# Side chains at the interface with a Gluconobacter LUD domain

A lone tryptophan sat in a helix of the target, a LUD domain-containing protein from Gluconobacter, close to a hydrophobic strand and a long loop. An 88-residue minibinder was modelled against this surface.

Target sequence: MSGSREAILDTIRKNHVQGDRARPTVPLFDQAAPADLKALFQKSLERMGGKMLTPDAADPMAPVRQAIVKPGPVLSCVPEFQGDMQITPQTKPTDIAPVEYAVLRAAFGVAETGSLCFTEKQLLVNTTGFLPQHLVILLDPAQIVFNLHNAYQRPEWTQAHYAVFQSGPSATADIEGVLVHGAQGVRSLSVLFHPAS

Starting binder: GAIIFLMIFKNGRIEVFALSEEDLIKLFNPFENPDAFEPVEADVEIEDGKLTVTVEDPDGNEHEFTFPAADPDFEDPSPSQVLIIKQN

All structures were computed, and every change in binding reflects how a structure predictor rated that variant's interface, with nothing measured. Each trial made one or more swaps in the running best, initially the starting binder. Swapped positions always belong to the binder, and target residues, such as that tryptophan, W157, are identified as the target's.

## The last strand and the surrounding contacts

Trial 1 combined G12L and I84E. G12, in a loop, lay loosely against target L179 through A183. I84, in the last strand, paired its backbone with target F165 and packed against that residue. The variant scored far below the running best, and no reliable pose emerged. A charge beside an aromatic ring may have been costly, as may a bulky replacement for glycine.

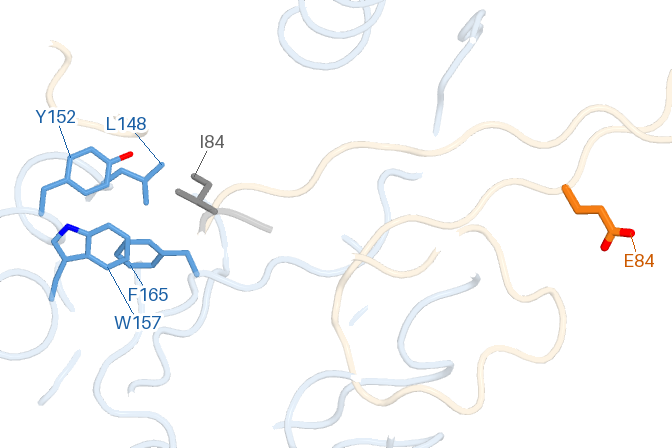
I84E near target Y152, W157 and F165, with the variant laid onto the earlier pose, the old side chain gray, the new one orange and target residues blue. Throughout, dashed lines are the polar contacts of just the one model drawn; the text goes by what most predictions agree on, which may be fewer bonds.

Trial 2 made I25N in the binder's helix, where isoleucine grazed target H149 and Y152. Predicted binding was essentially unchanged, and the swap was not kept. Asparagine brushed the same residues, suggesting that there had been little hydrophobic contact to lose.

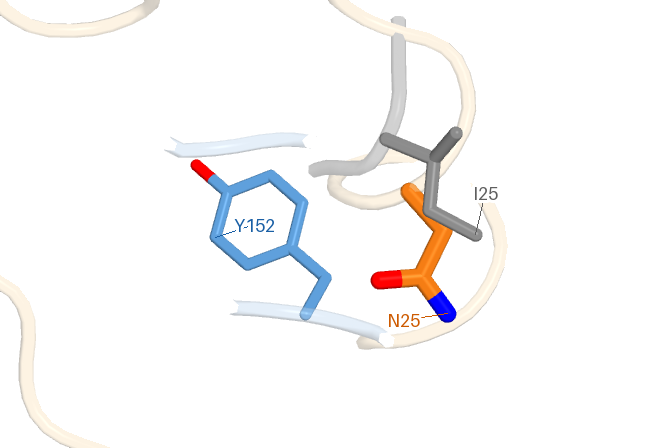
I25N beside target Y152, with the old binder laid onto the new pose.

Trial 3 paired I25S, at the same lightly touching position, with P39Q, at a loop proline that had no stable target contact. The pair scored level with the running best and was set aside. Serine still skimmed target H149 and Y152, Q39 found no partner, and binder Q81 added packing against target G185. Both positions appeared to tolerate polar side chains.

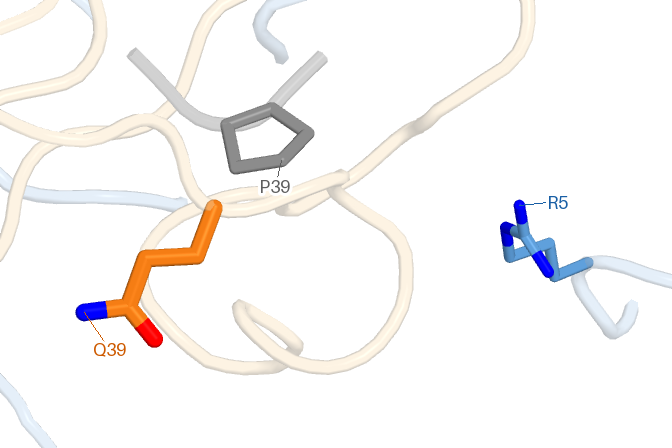
P39Q shown with target R5.

Trial 4 placed charges in a loop through P34E and F37R. P34 had no lasting contact with the target, and F37 only brushed target I12. The combination was computed to be strongly unfavorable, leaving the binder's placement uncertain. Such sparse contacts did not explain the loss, though the proline or the aromatic ring may have supported the binder's own fold.

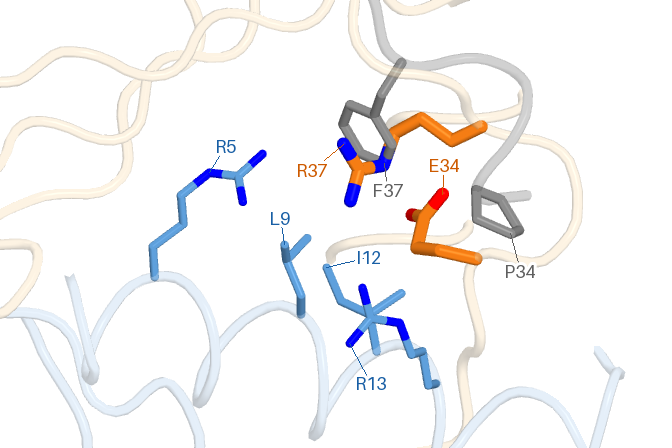
P34E and F37R shown with target R5, L9, I12 and R13.

Trial 5 introduced the aromatic swaps V44Y and I84W. V44, in the third strand, rested on target V180, while I84 lay against target F165. This was a much poorer predicted binder, with no dependable pose. Either ring could have been too large for a space occupied by a compact, branched side chain.

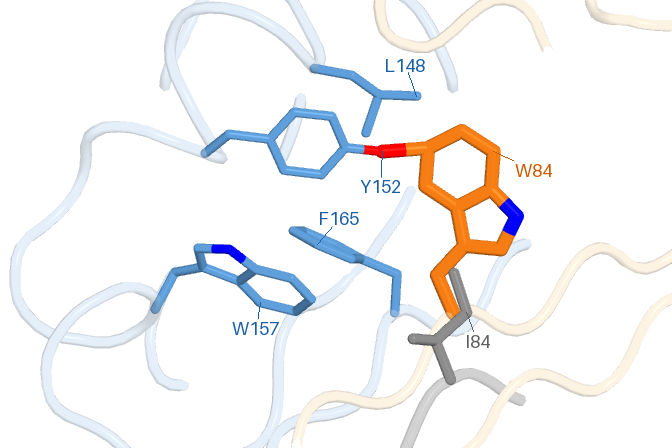
I84W among target L148, Y152, W157 and F165.

Trial 6 changed the last strand with Q81V and I84F. Q81 hydrogen-bonded to target Q166 and the backbone of target V186, and I84 paired with target F165. Predicted binding was far weaker. The complex could not be placed with confidence, and either the loss of glutamine's polar group or crowding at position 84 was a plausible cause.

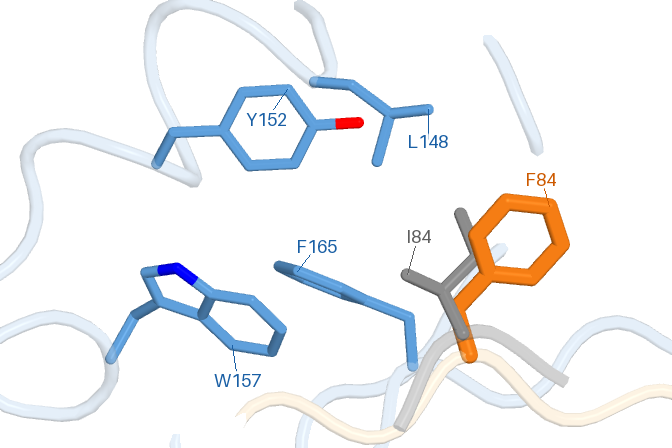
I84F near target L148, Y152, W157 and F165, with the variant laid onto the earlier pose.

Trial 7 joined I84F to V44I, which added a carbon to the side chain touching target V180. It scored far below the starting binder, which remained the running best. Again no trustworthy pose was found. Every variant that replaced I84 had fared badly, suggesting that the site near target F165 suited isoleucine's shape as well as its hydrophobicity, although that position was never changed alone.

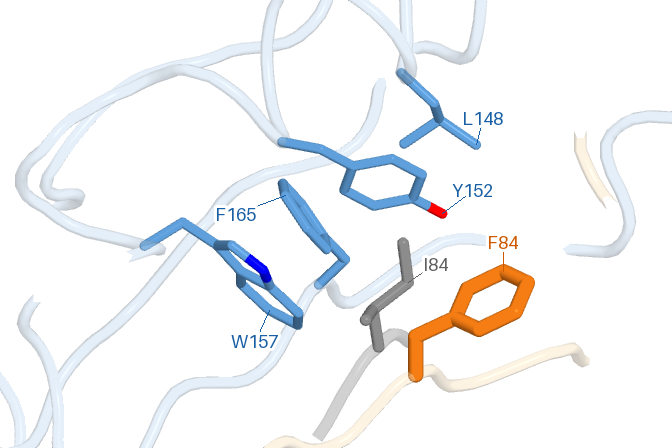
I84F among target L148, Y152, W157 and F165.

## The strands facing the target's long loop

Trial 8 altered the fourth strand with K50L and L51A. K50 made only glancing contact with target T94, and L51 sat against target A183. The variant was predicted to bind much more tightly and became the running best.

L50 now packed against target T94, while A51 kept the contact with target A183. The pose shifted, and binder G12, I14 and V16 formed backbone hydrogen bonds with target G182, V180 and V178, respectively. Leucine may have offered a better nonpolar surface, and the smaller alanine may have let the backbones approach each other. Neither swap could be credited separately, but the trial showed how new contacts can arise far along the chain from an edit.

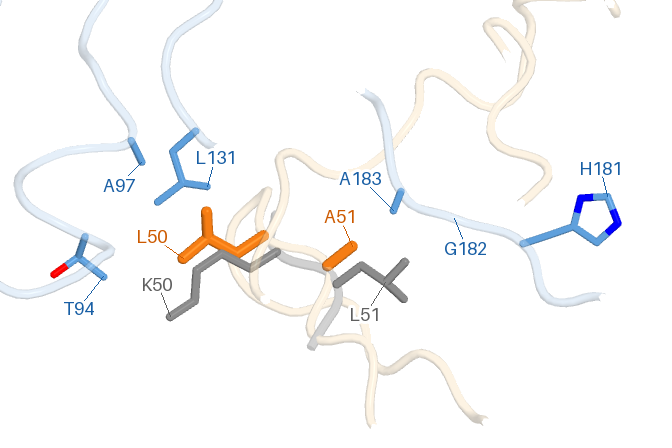
K50L and L51A with target T94, A97, L131 and A183.

Trial 9 made I14L in the second strand, where isoleucine touched target V180 and A183 and shared a backbone hydrogen bond with the former. The swap was computed to be neutral and was not retained. Leucine preserved those contacts. Binder I4 and F9 gained packing while binder V16 lost its backbone bond, changes that may have offset each other.

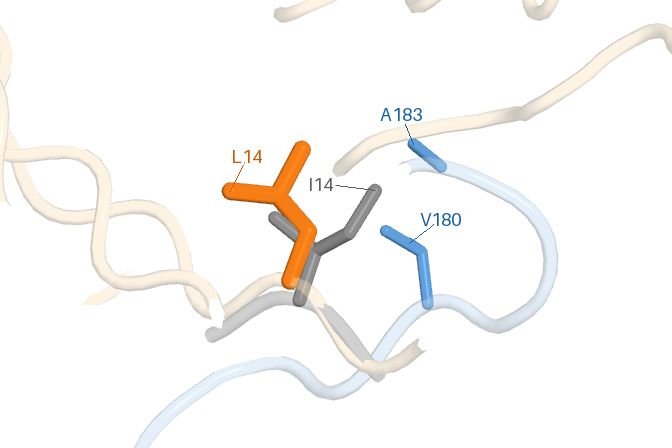
I14L beside target V180 and A183.

Trial 10 combined I14Y, at that same contact with target V180 and A183, with K86L in the last strand. K86 lay against target W157, hydrogen-bonded to the backbone of target W157, T158 and A160, and paired its own backbone with target A163. The result was a far poorer predicted binder, lacking a reliable pose. Leucine's side chain cannot donate hydrogen bonds as lysine's does, and tyrosine may also have crowded the target's loop.

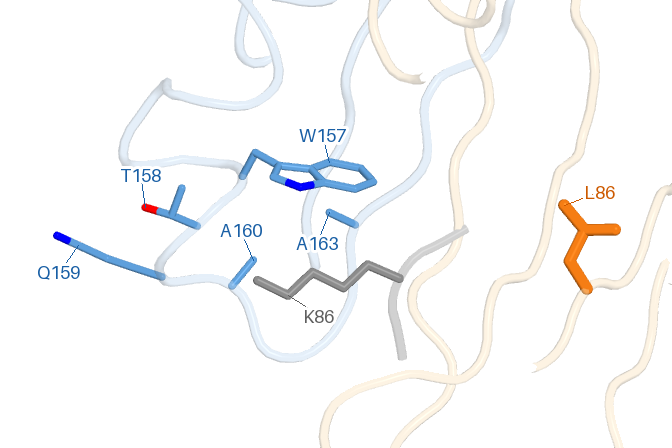
K86L near target W157, T158, A160 and A163, with the variant laid onto the earlier pose.

Trial 11 tested P68I in the fifth strand. The proline touched target L131 and made a backbone hydrogen bond with target Q184. The variant scored about the same as the running best, which stayed in place. Isoleucine kept those interactions and added packing against target A97 and Q184, so a wider contact did not by itself improve the prediction.

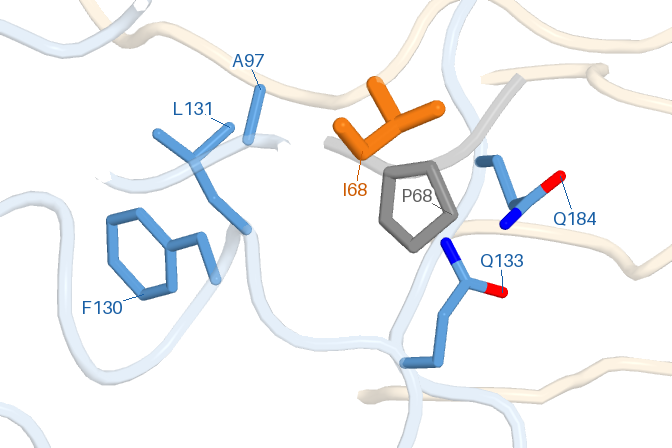
P68I with target A97, F130, L131 and Q184.

Trial 12 made I14T, putting a smaller, polar side chain where isoleucine met target V180 and A183. Predicted binding hardly moved, and isoleucine stayed. Threonine held the backbone bond and packing with target V180 but no longer packed against target A183. Together with the leucine result, this suggested that backbone pairing mattered more than the exact side chain, at least among modestly sized ones.

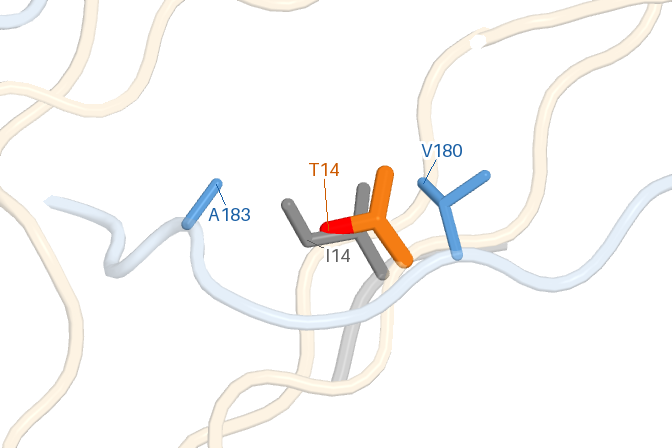
I14T beside target V180 and A183.

Trial 13 brought together F17R and T66I. F17, in the second strand, covered target I175, E176 and G177. T66, in the fifth, lightly touched target P93, T127, F130 and L131. The pair was computed to be favorable and was carried forward.

In a shifted pose, I66 packed against target P93, while R17 only skimmed the phenylalanine's former partners. Binder I4 gained contact with target W157, and binder F9 with target A183 and Q184, although binder V16 lost its backbone bond and binder I14 and F67 lost some packing. Isoleucine plausibly suited the nonpolar proline ring. Arginine might have complemented the charge of target E176, but no salt bridge appeared, and the swaps were not tested apart.

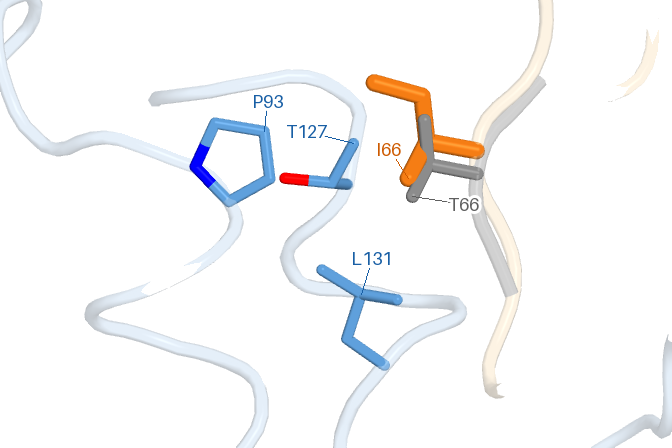
T66I with target P93, T127 and L131.

## The binder's loops, helix and last strand

Trial 14 made G12I and E21Y. By now the backbone of G12 hydrogen-bonded to target G182 and A183, while E21, in the helix, hydrogen-bonded to target W157. The variant was predicted to bind much more weakly and was dropped. The pose moved, leaving I12 in faint contact with target V180 and H181 and Y21 without a steady partner. Glycine can adopt backbone shapes that larger residues resist, which would fit both this result and the earlier G12L variant, though each carried another swap.

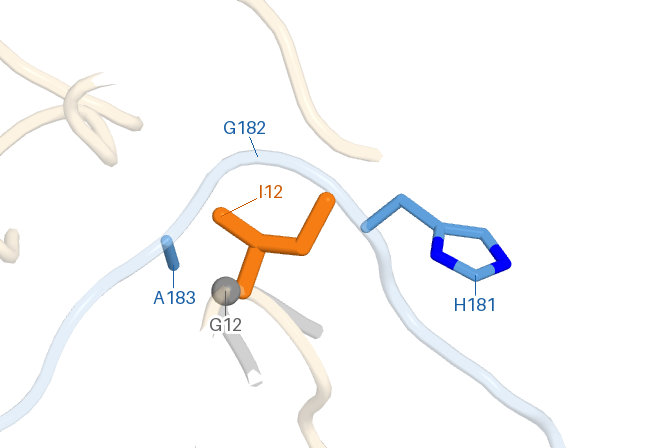
G12I near target H181, G182 and A183, with the old binder laid onto the new pose.

Trial 15 combined F28Y and Q81F. F28, in a loop, grazed target H149, and Q81 hydrogen-bonded to the backbone of target V186. The pair made little difference to predicted binding and was not adopted. Y28 reached target L28 and F29, while F81 gave up the hydrogen bond and packed against target Q166 and V186. The added packing may have compensated for the lost polar contact. This tolerance also pointed toward I84F as the likelier problem in trial 6.

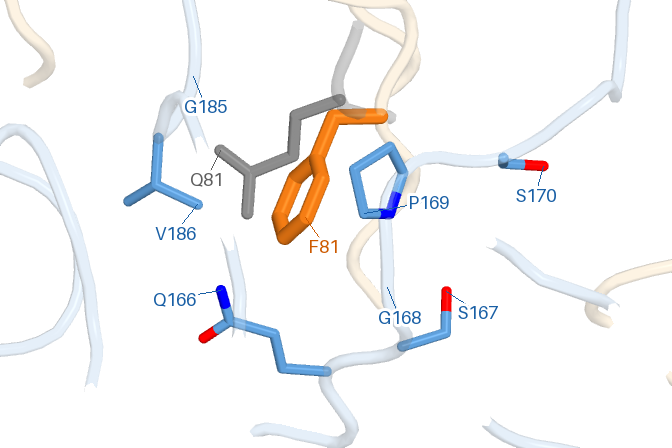
Q81F with target Q166, S167, P169 and V186.

Trial 16 made F28E alone, replacing the ring that brushed target H149 with an acidic side chain. It scored above the running best and took its place. E28 packed against target F29. Elsewhere, binder E15 bonded to the backbone of target V178, binder L50 reached target A97, and the backbone of binder A69 bonded to target Q184. Binder E21 and V82 lost hydrogen bonds, and binder K10 lost its contact with target A173. The gain belonged to this swap, but with no charge partner evident for glutamate, it may have come from small adjustments across the interface.

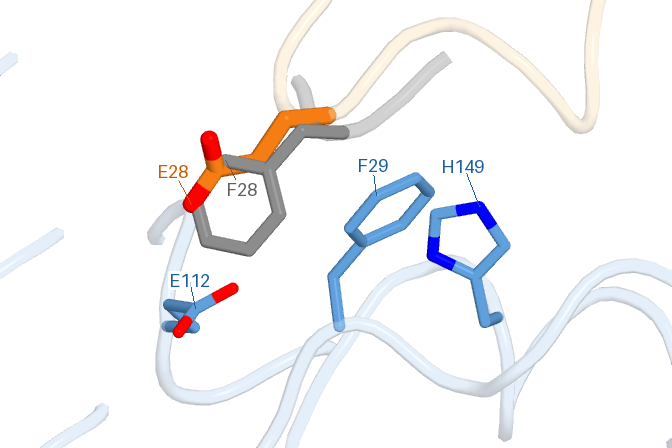
F28E with target F29, E112 and H149.

Trial 17 paired E22K with K86Y. E22, in the helix, had no persistent target contact, whereas K86 still lay on target W157 and bonded to the nearby target backbone. The combination was computed to be strongly unfavorable and was discarded. K22 remained unengaged, Y86 merely skimmed target H161 and Y162, and binder E28 came close to the like-charged target E112. Both variants lacking K86 had fallen sharply, suggesting that its amine was well suited to the backbone carbonyls at the end of the target's helix, although neither isolated the swap.

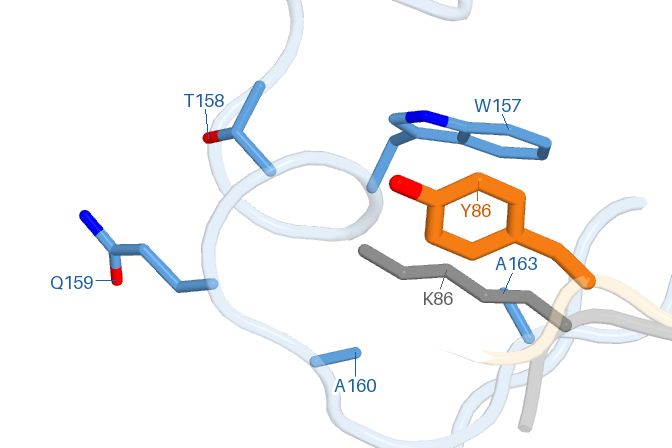
K86Y near target W157, T158, A160 and A163.

Trial 18 made P34D in a loop where proline had come to rest against target I175. The variant was a poorer predicted binder, so proline stayed. Aspartate made no steady target contact, and binder E15, S78 and Q81 lost hydrogen bonds, although binder E21 regained its bond to target W157. Proline probably supplied a nonpolar contact and stiffened the loop. A structural role would also fit trial 4, when it had no steady contact to lose.

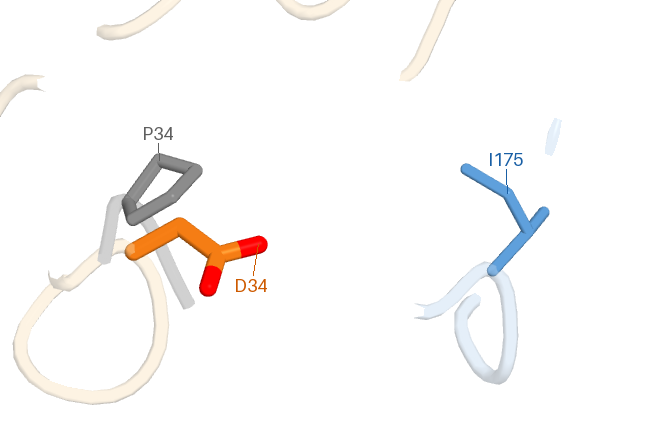
P34D beside target I175.

## The whole interface

The overall best design came from trial 16. It carried F17R, F28E, K50L, L51A and T66I, had a confidently modelled interface, and was predicted to bind much more tightly than the starting binder.

Final binder: GAIIFLMIFKNGRIEVRALSEEDLIKLENPFENPDAFEPVEADVEIEDGLATVTVEDPDGNEHEFIFPAADPDFEDPSPSQVLIIKQN

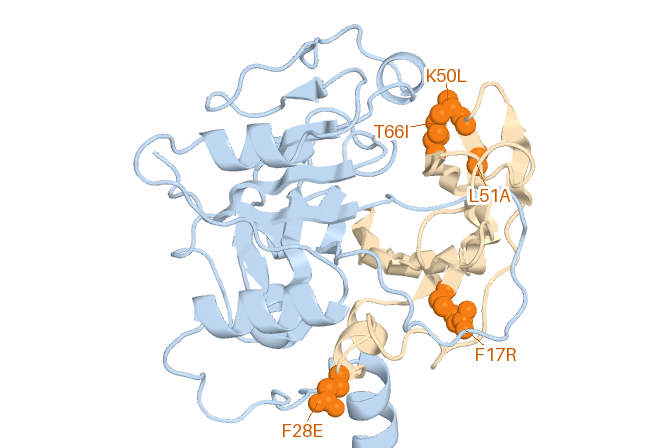
The final complex, with the target pale blue, the binder pale orange and the side chains that differ from the start as orange spheres.

The predictions favored a binder that paired its backbone with two parts of the target. Binder I84, K86 and N88 ran along target F165, A163 and H161, while binder residues 12 to 14, P68 and A70 engaged the target's loop between V180 and Q184. The preferred side chains appeared to be isoleucine at 84, lysine at 86 beside target W157, and glycine at 12, each inferred from paired swaps. Position 14 accepted isoleucine, leucine or threonine.

Around that framework, the predictions favored leucine at 50 together with alanine at 51, and isoleucine at 66 together with arginine at 17. These pairs placed aliphatic side chains against target P93, T94, A97 and L131 and a small one against target A183. Single swaps supported glutamate over phenylalanine at 28 and proline over aspartate at 34, while the changes tried at 25, 39 and 68 made little difference.

The predictions disfavored variants with a charge or an aromatic ring at 84, a bulky residue at 12, leucine or tyrosine at 86, or an acid at 34. Extra packing alone did not reliably help, and the better predicted binders were those that kept close backbone pairing with the target's strand and loop.